# Substitutions in a minibinder against the tRNA-binding domain of phenylalanine–tRNA ligase

The target is the tRNA-binding domain of the phenylalanine–tRNA ligase beta subunit from Staphylococcus haemolyticus.

Target sequence: SKDIKNLVVGYIQSKEKHPDADKLNICQVDIGEEEPVQIVCGAPNVDAGQHVIVAKVGGRLPGGIKIKRAKLRGERSEGMICSLQEIGISSNVVPKAYENGIFVFQTEVEPGTDAL

Starting binder sequence: MNKELEKKFEKRIKILEKELEKAVEKGDSEKIDKVFMEVMKLLEKIEKKMPEDKELLKKIYKLQRKATAAVHNPPD

All structures and effects on binding described here are computed predictions, not measurements.

1. The first mutant changes the binder's K to E at position 22 and R to N at position 65. It ranks higher than the start and becomes the working design. Position 22, in helix 1, has no lasting contact with the target as either residue. In helix 3, the shorter N65 still touches target E86 but gives up arginine's contact with Q85 and its hydrogen bond to the E99 backbone. Binder E47 gains a hydrogen bond to target N100 while others are lost, so the contacts do not clearly explain the improvement.

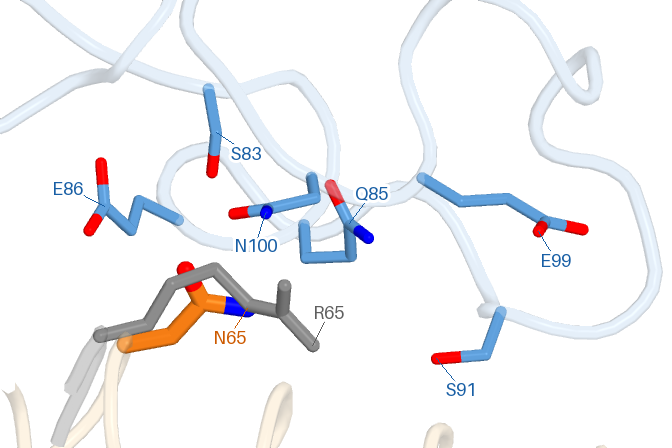
R to N at position 65, with the old side chain gray, the new one orange and target residues, including Q85, E86 and E99, blue. Each close-up shows one of several predicted models, with close polar atoms joined by dashes; the discussion ignores those that don't recur across predictions.

2. Substituting T to R at position 68 and N to I at position 73 is predicted to be very harmful. In the working design, these helix 3 residues rest against the target, T68 on M80 and N73 on I65 and K66. The mutant cannot be placed reliably, so its contacts are unknown. A long, charged arginine may fit poorly beside the methionine, but either substitution could be responsible.

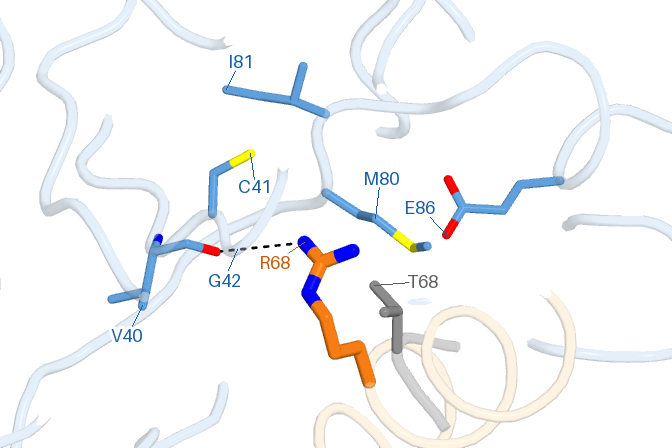
T to R at position 68, shown with target G42, M80, I81 and E86.

3. With T to H at position 68 and P to W at position 74, the binder ranks far lower. The substitutions replace the threonine next to target M80 and a loop proline that lies against target K68 and A70. No dependable binding geometry emerges. Both mutants that enlarge position 68 fare badly, which suggests limited room there, although neither changes it alone.

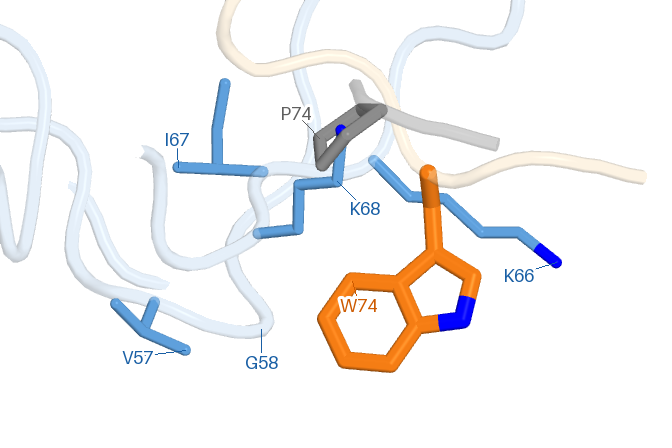
P to W at position 74, with the old binder laid onto the new pose, shown with target K66, I67 and K68.

4. This mutant combines M to L at position 40 with N to R at position 65, and it ranks about level with the working design, which is retained. In helix 2, L40 keeps methionine's contacts with target K23 and L24 but no longer reaches G42. R65 touches target Q85 as well as E86, while binder E47 loses its hydrogen bond to target N100. The gains and losses may offset each other.

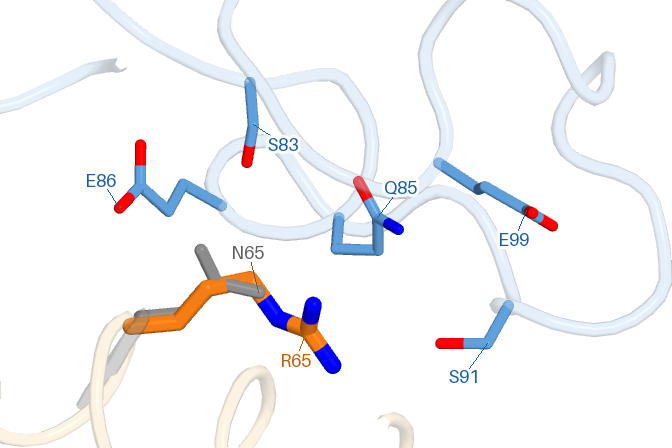
N to R at position 65, shown with target Q85, E86 and E99.

5. On its own, M to L at position 40 is predicted to be slightly helpful, and it enters the working design. Leucine here touches only target K23, whereas methionine also reaches L24 and G42. New contacts form elsewhere: binder M37 with target A21, binder K41 with target K23, and binder T68 with target E86. The shorter hydrophobic side chain may let its neighbours settle closer to the target.

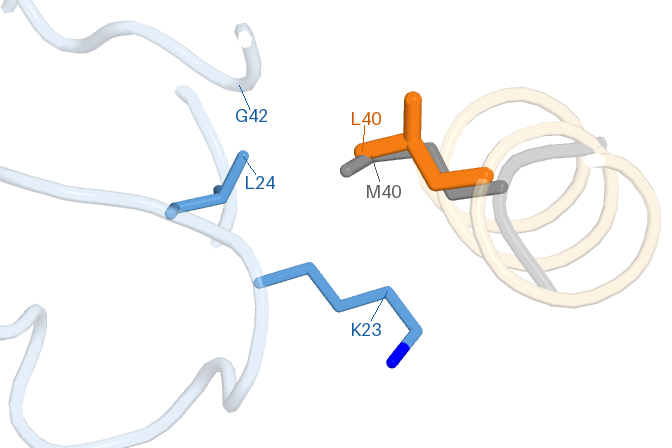
M to L at position 40, shown with target K23, L24 and G42.

6. Pairing N to R at position 65 with N to S at position 73 leaves the ranking essentially unchanged, and neither is adopted. R65 adds contact with target Q85 and a hydrogen bond to the E99 backbone. S73 trades asparagine's packing against target I65 and K66 for a hydrogen bond to the K66 backbone. Binder D33 meanwhile loses its salt bridge and hydrogen bond to target R73, possibly cancelling these gains.

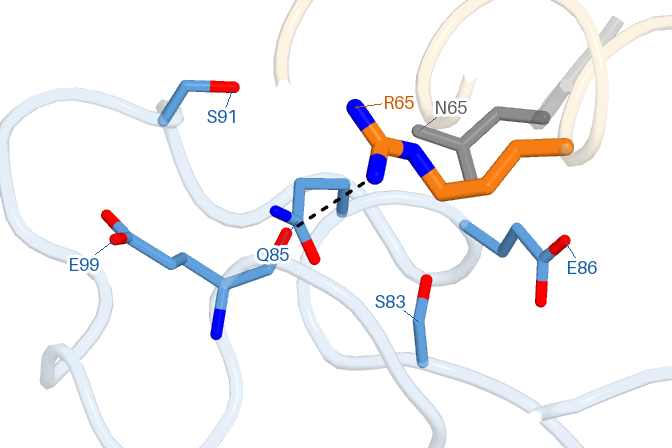
N to R at position 65, shown with target S83, Q85, E86 and E99.

7. N to R at position 65 now accompanies N to D at position 73. The pair is predicted to be harmless but no help, so the working design stands. Aspartate, similar in shape to asparagine, preserves the contacts with target I65 and K66, and adds a hydrogen bond to the K66 backbone and a salt bridge to K68. R65 again reaches target Q85 and E99, but binder D33 again separates from target R73, which may offset the added bonds.

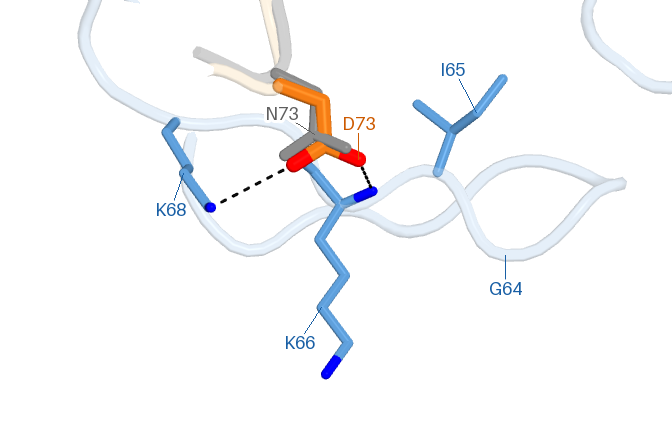
N to D at position 73, shown with target I65, K66 and K68.

8. A mutant carrying F to I at position 36 and E to T at position 47 is expected to be a much weaker binder. In the working design, F36 lies against target L24 and L72, and E47, further along helix 2, hydrogen-bonds to target N100. The mutant's placement is uncertain. Isoleucine may cover the leucines less well than an aromatic ring, threonine may fall short of N100, and both are beta-branched, a shape less suited to helices.

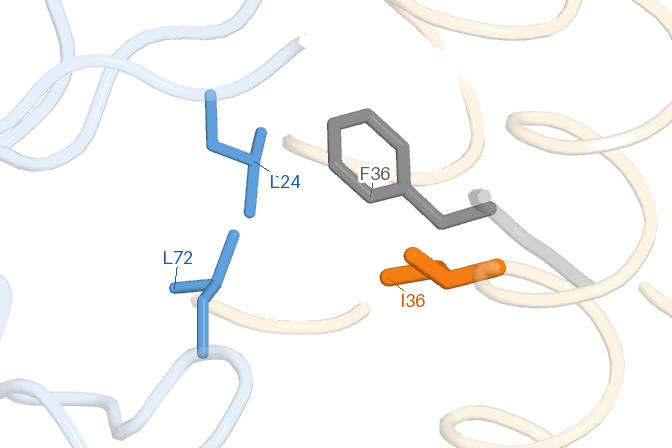
F to I at position 36, shown with target L24 and L72.

9. Changing L to D at position 40 and H to Y at position 72 ranks the binder far lower. The model finds no convincing arrangement for the complex. Before the change, H72 sits against target L72 and M80 and hydrogen-bonds to the backbones of K68 and G79, a close fit that the larger tyrosine may disrupt. Aspartate also puts a short, charged group where leucine touches target K23. The two effects cannot be separated.

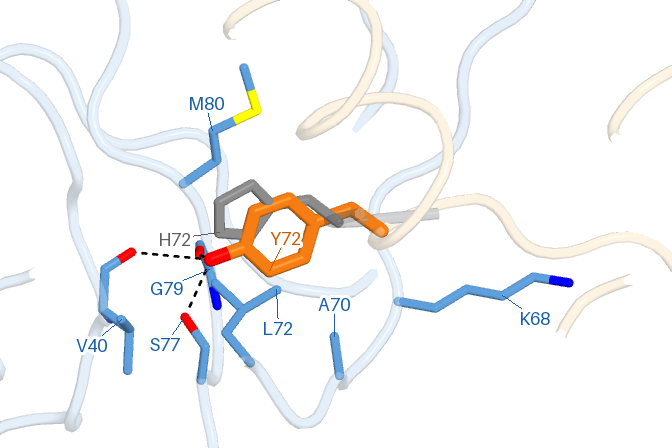
H to Y at position 72, shown with target K68, L72, G79 and M80.

10. The next substitutions are M to D at position 37 and P to Y at position 74. The mutant is expected to be a stronger binder and becomes the working design. D37 exchanges methionine's contacts with target A21, L24 and R73 for a salt bridge to R73, which binder D33 releases. Y74 loses proline's contacts with target K68 and A70 and forms no persistent ones. The binder shifts, bringing L40 against target L24 and R73, and L43 against target K23. The new charge pair is a plausible cause of the gain, though the loop substitution may contribute.

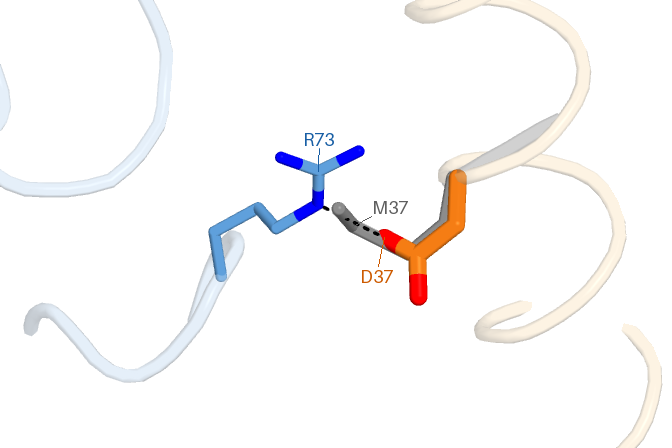
M to D at position 37, with the old binder laid onto the new pose, shown with target R73.

11. Y to L at position 61 is predicted to be harmless, with no gain, and is not carried forward. Leucine meets the same target residues as tyrosine, P44 and N100, although binder K58 loses contact with target E99 and binder T68 with target M80. This helix 3 site appears to need neither the aromatic ring nor its hydroxyl.

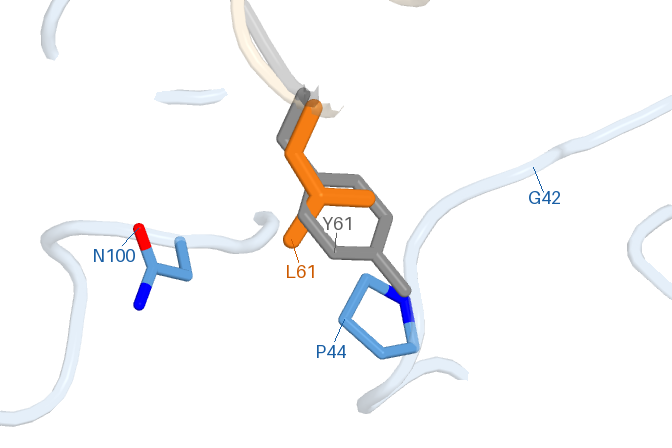
Y to L at position 61, shown with target G42, P44 and N100.

12. N to R at position 65 and N to S at position 73, the pair from mutant 6, rank lower on the present working design. R65 forms a salt bridge to target E86 and a hydrogen bond to the I81 backbone. However, N73 by now touches target I65 and hydrogen-bonds to K66 and K68, whereas serine merely touches K66. Serine makes a hydrogen bond in mutant 6 but none here, which may explain why the same pair now carries a cost.

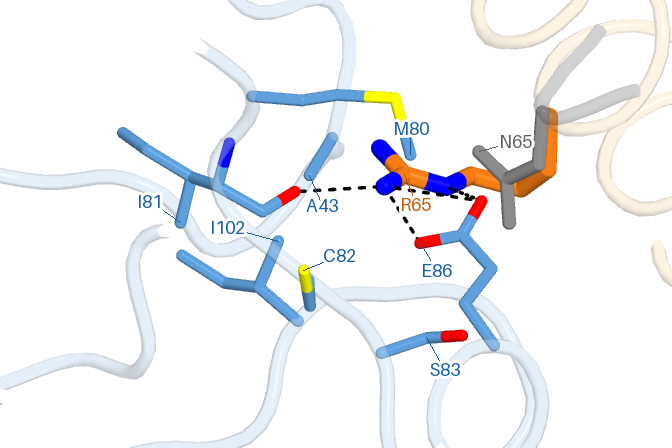
N to R at position 65, shown with target I81, S83 and E86.

13. Together, L to E at position 40 and H to Q at position 72 are predicted to be severely harmful. The mutant has no trustworthy pose to inspect. In the working design, H72 nestles among target I67, A70, L72, S77 and M80, with hydrogen bonds to K68, S77 and G79. Glutamine can form such bonds but may not fill the space as a ring does, and glutamate at position 40 would bring charge next to the hydrophobic target L24.

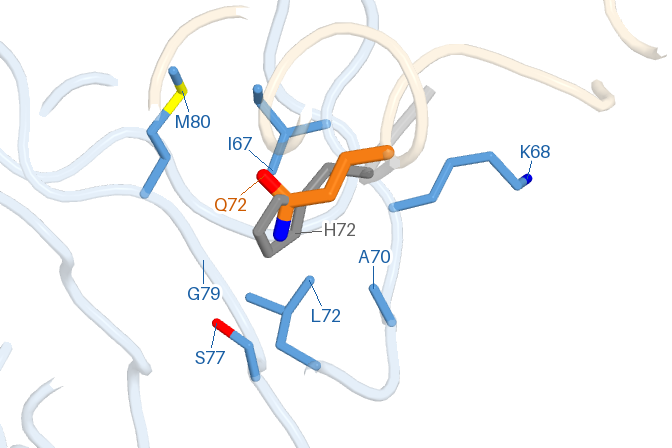
H to Q at position 72, shown with target I67, A70, L72, S77 and M80.

14. The binder with K to N at position 58 and Q to H at position 64 ranks about the same, and the working design is unchanged. K58 touches target E99, whereas N58 hydrogen-bonds to the adjacent N100. H64 lies against target G42 as glutamine does. Other helix 3 contacts lapse, including Y61 with target N100 and N65 with target E86, perhaps balancing the new bond.

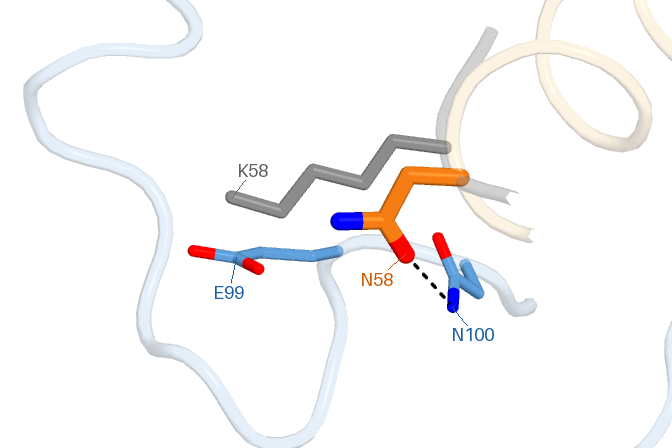
K to N at position 58, shown with target E99 and N100.

15. D to E at position 37 and K to R at position 41 are predicted to be neutral and are not kept. The longer E37 maintains the salt bridge to target R73 and also lies against it. K41 only grazes that arginine, while R41 brings its positive charge close, and binder L40 loses contact with it. Either acid seems able to pair with R73, though repulsion from R41 could mask a difference.

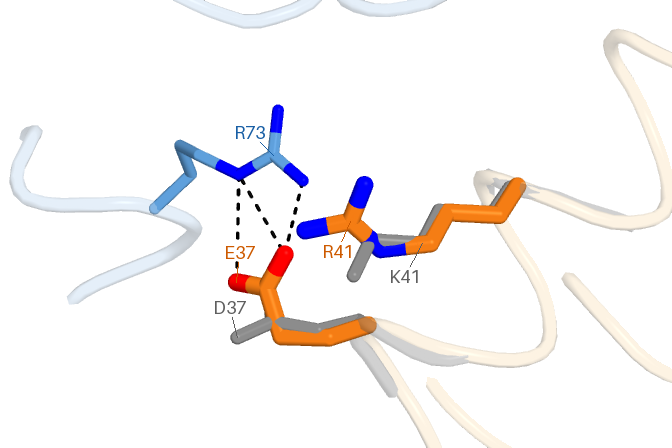
D to E at position 37 and K to R at position 41, shown with target R73.

16. Combining L to E at position 40 with Q to F at position 64 is expected to give a far weaker binder. Its position on the target cannot be established. Glutamate replaces the leucine that meets target L24 and R73, and phenylalanine adds bulk where Q64 meets target G42. Every mutant with an acid at position 40 ranks far lower despite the basic target residues nearby. This suggests a need for a hydrophobic side chain, although each carries a second substitution.

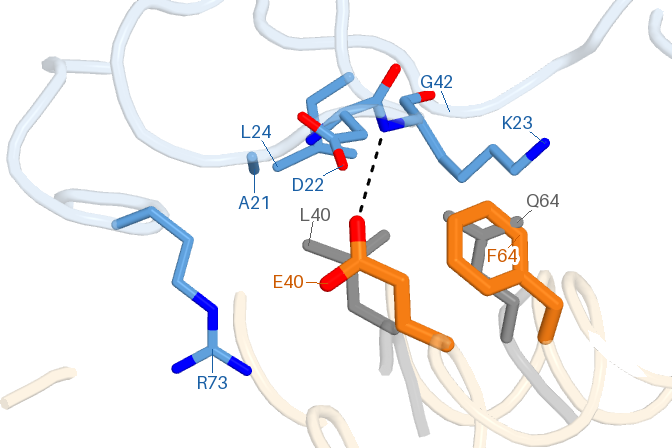
L to E at position 40 and Q to F at position 64, shown with target D22, K23, L24, G42 and R73.

17. With K to R at position 18 and N to R at position 65, the mutant ranks higher and becomes the working design. Position 18, in helix 1, makes no consistent target contact before or after. N65 only touches target E86, whereas R65 forms a salt bridge with it, contacts S83 and hydrogen-bonds to the I81 backbone. Binder Q64 also gains a hydrogen bond to the target G42 backbone. R65 is the likelier contributor, since it lacks these bonds to E86 and I81 before the pose shifts, when it shows no benefit. Mutant 12 has the same bonds, which points to serine as the liability there.

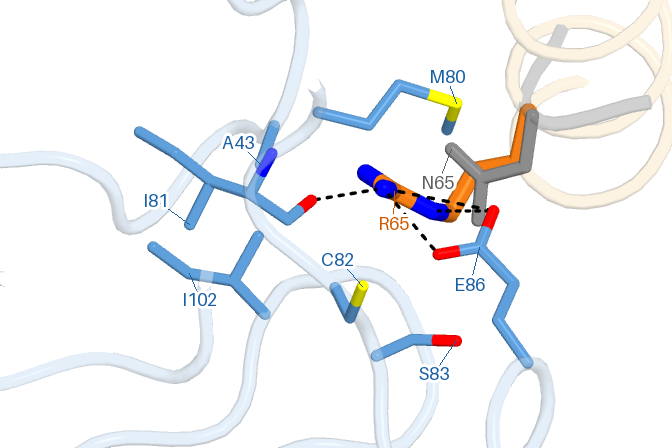
N to R at position 65, shown with target M80, I81, S83 and E86.

18. N to D at position 2 and N to D at position 73 make no appreciable difference to the ranking and are not adopted. Position 2 has no stable contact with the target. D73 retains asparagine's interactions with target I65, K66 and K68 and adds a salt bridge to K68, while binder K58 loses target E99 and binder R65 loses target S83. As in mutant 7, this extra charge pair brings no evident advantage.

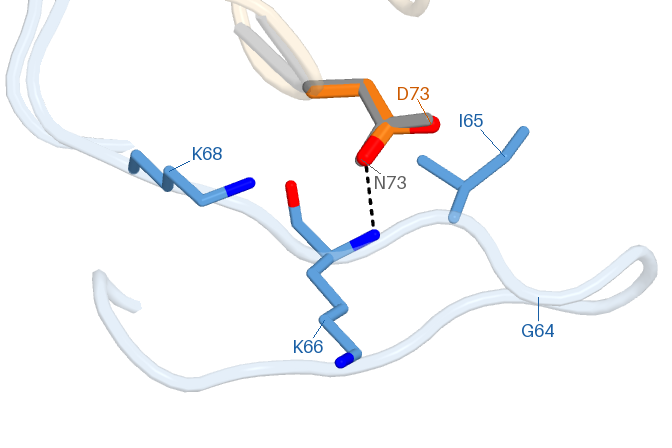
N to D at position 73, shown with target G64, I65, K66 and K68.

Mutant 17 is the best design overall, ranking far higher than the start, with a confidently predicted interface. It carries K to R at position 18, K to E at position 22, M to D at position 37, M to L at position 40 and P to Y at position 74. Position 65 is back to its original arginine.

Final binder sequence: MNKELEKKFEKRIKILERELEEAVEKGDSEKIDKVFDEVLKLLEKIEKKMPEDKELLKKIYKLQRKATAAVHNYPD

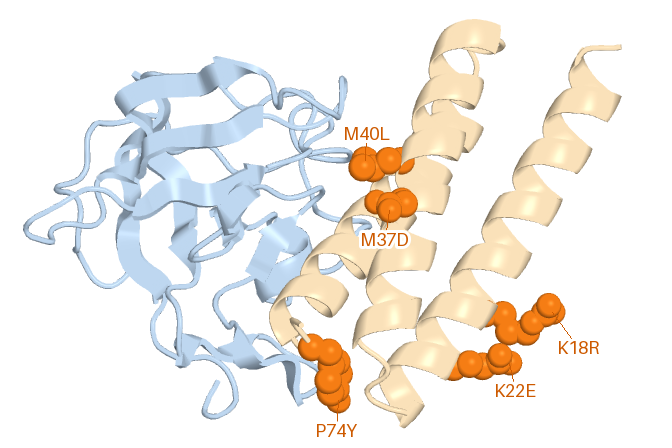
The final complex, with the target pale blue, the binder pale orange and the side chains that differ from the start as orange spheres.

The predictions favor a binder that engages this target through helices 2 and 3. On helix 2, they favor phenylalanine at position 36 against target L24 and L72, an acid at 37 to pair with target R73, and a hydrophobic residue at 40, with leucine slightly ahead of methionine. Glutamate at 47 supplies a salt bridge to target K23.

On helix 3, they favor histidine at 72, which combines packing with hydrogen bonds near target S77, G79 and M80, and a small residue such as threonine at 68. Arginine appears to suit position 65 when the pose lets it bond to target E86 and I81. Asparagine or aspartate at 73 maintains the hydrogen bonds to target K66 and K68, while position 61 accepts tyrosine or leucine and position 64 glutamine or histidine.

The predictions argue against acids at position 40, bulky residues at 68, replacing H72, replacing F36 and E47 together, and serine at 73 in the final pose. Each of these cautions is inferred from paired substitutions, so the cost of any one alone remains uncertain.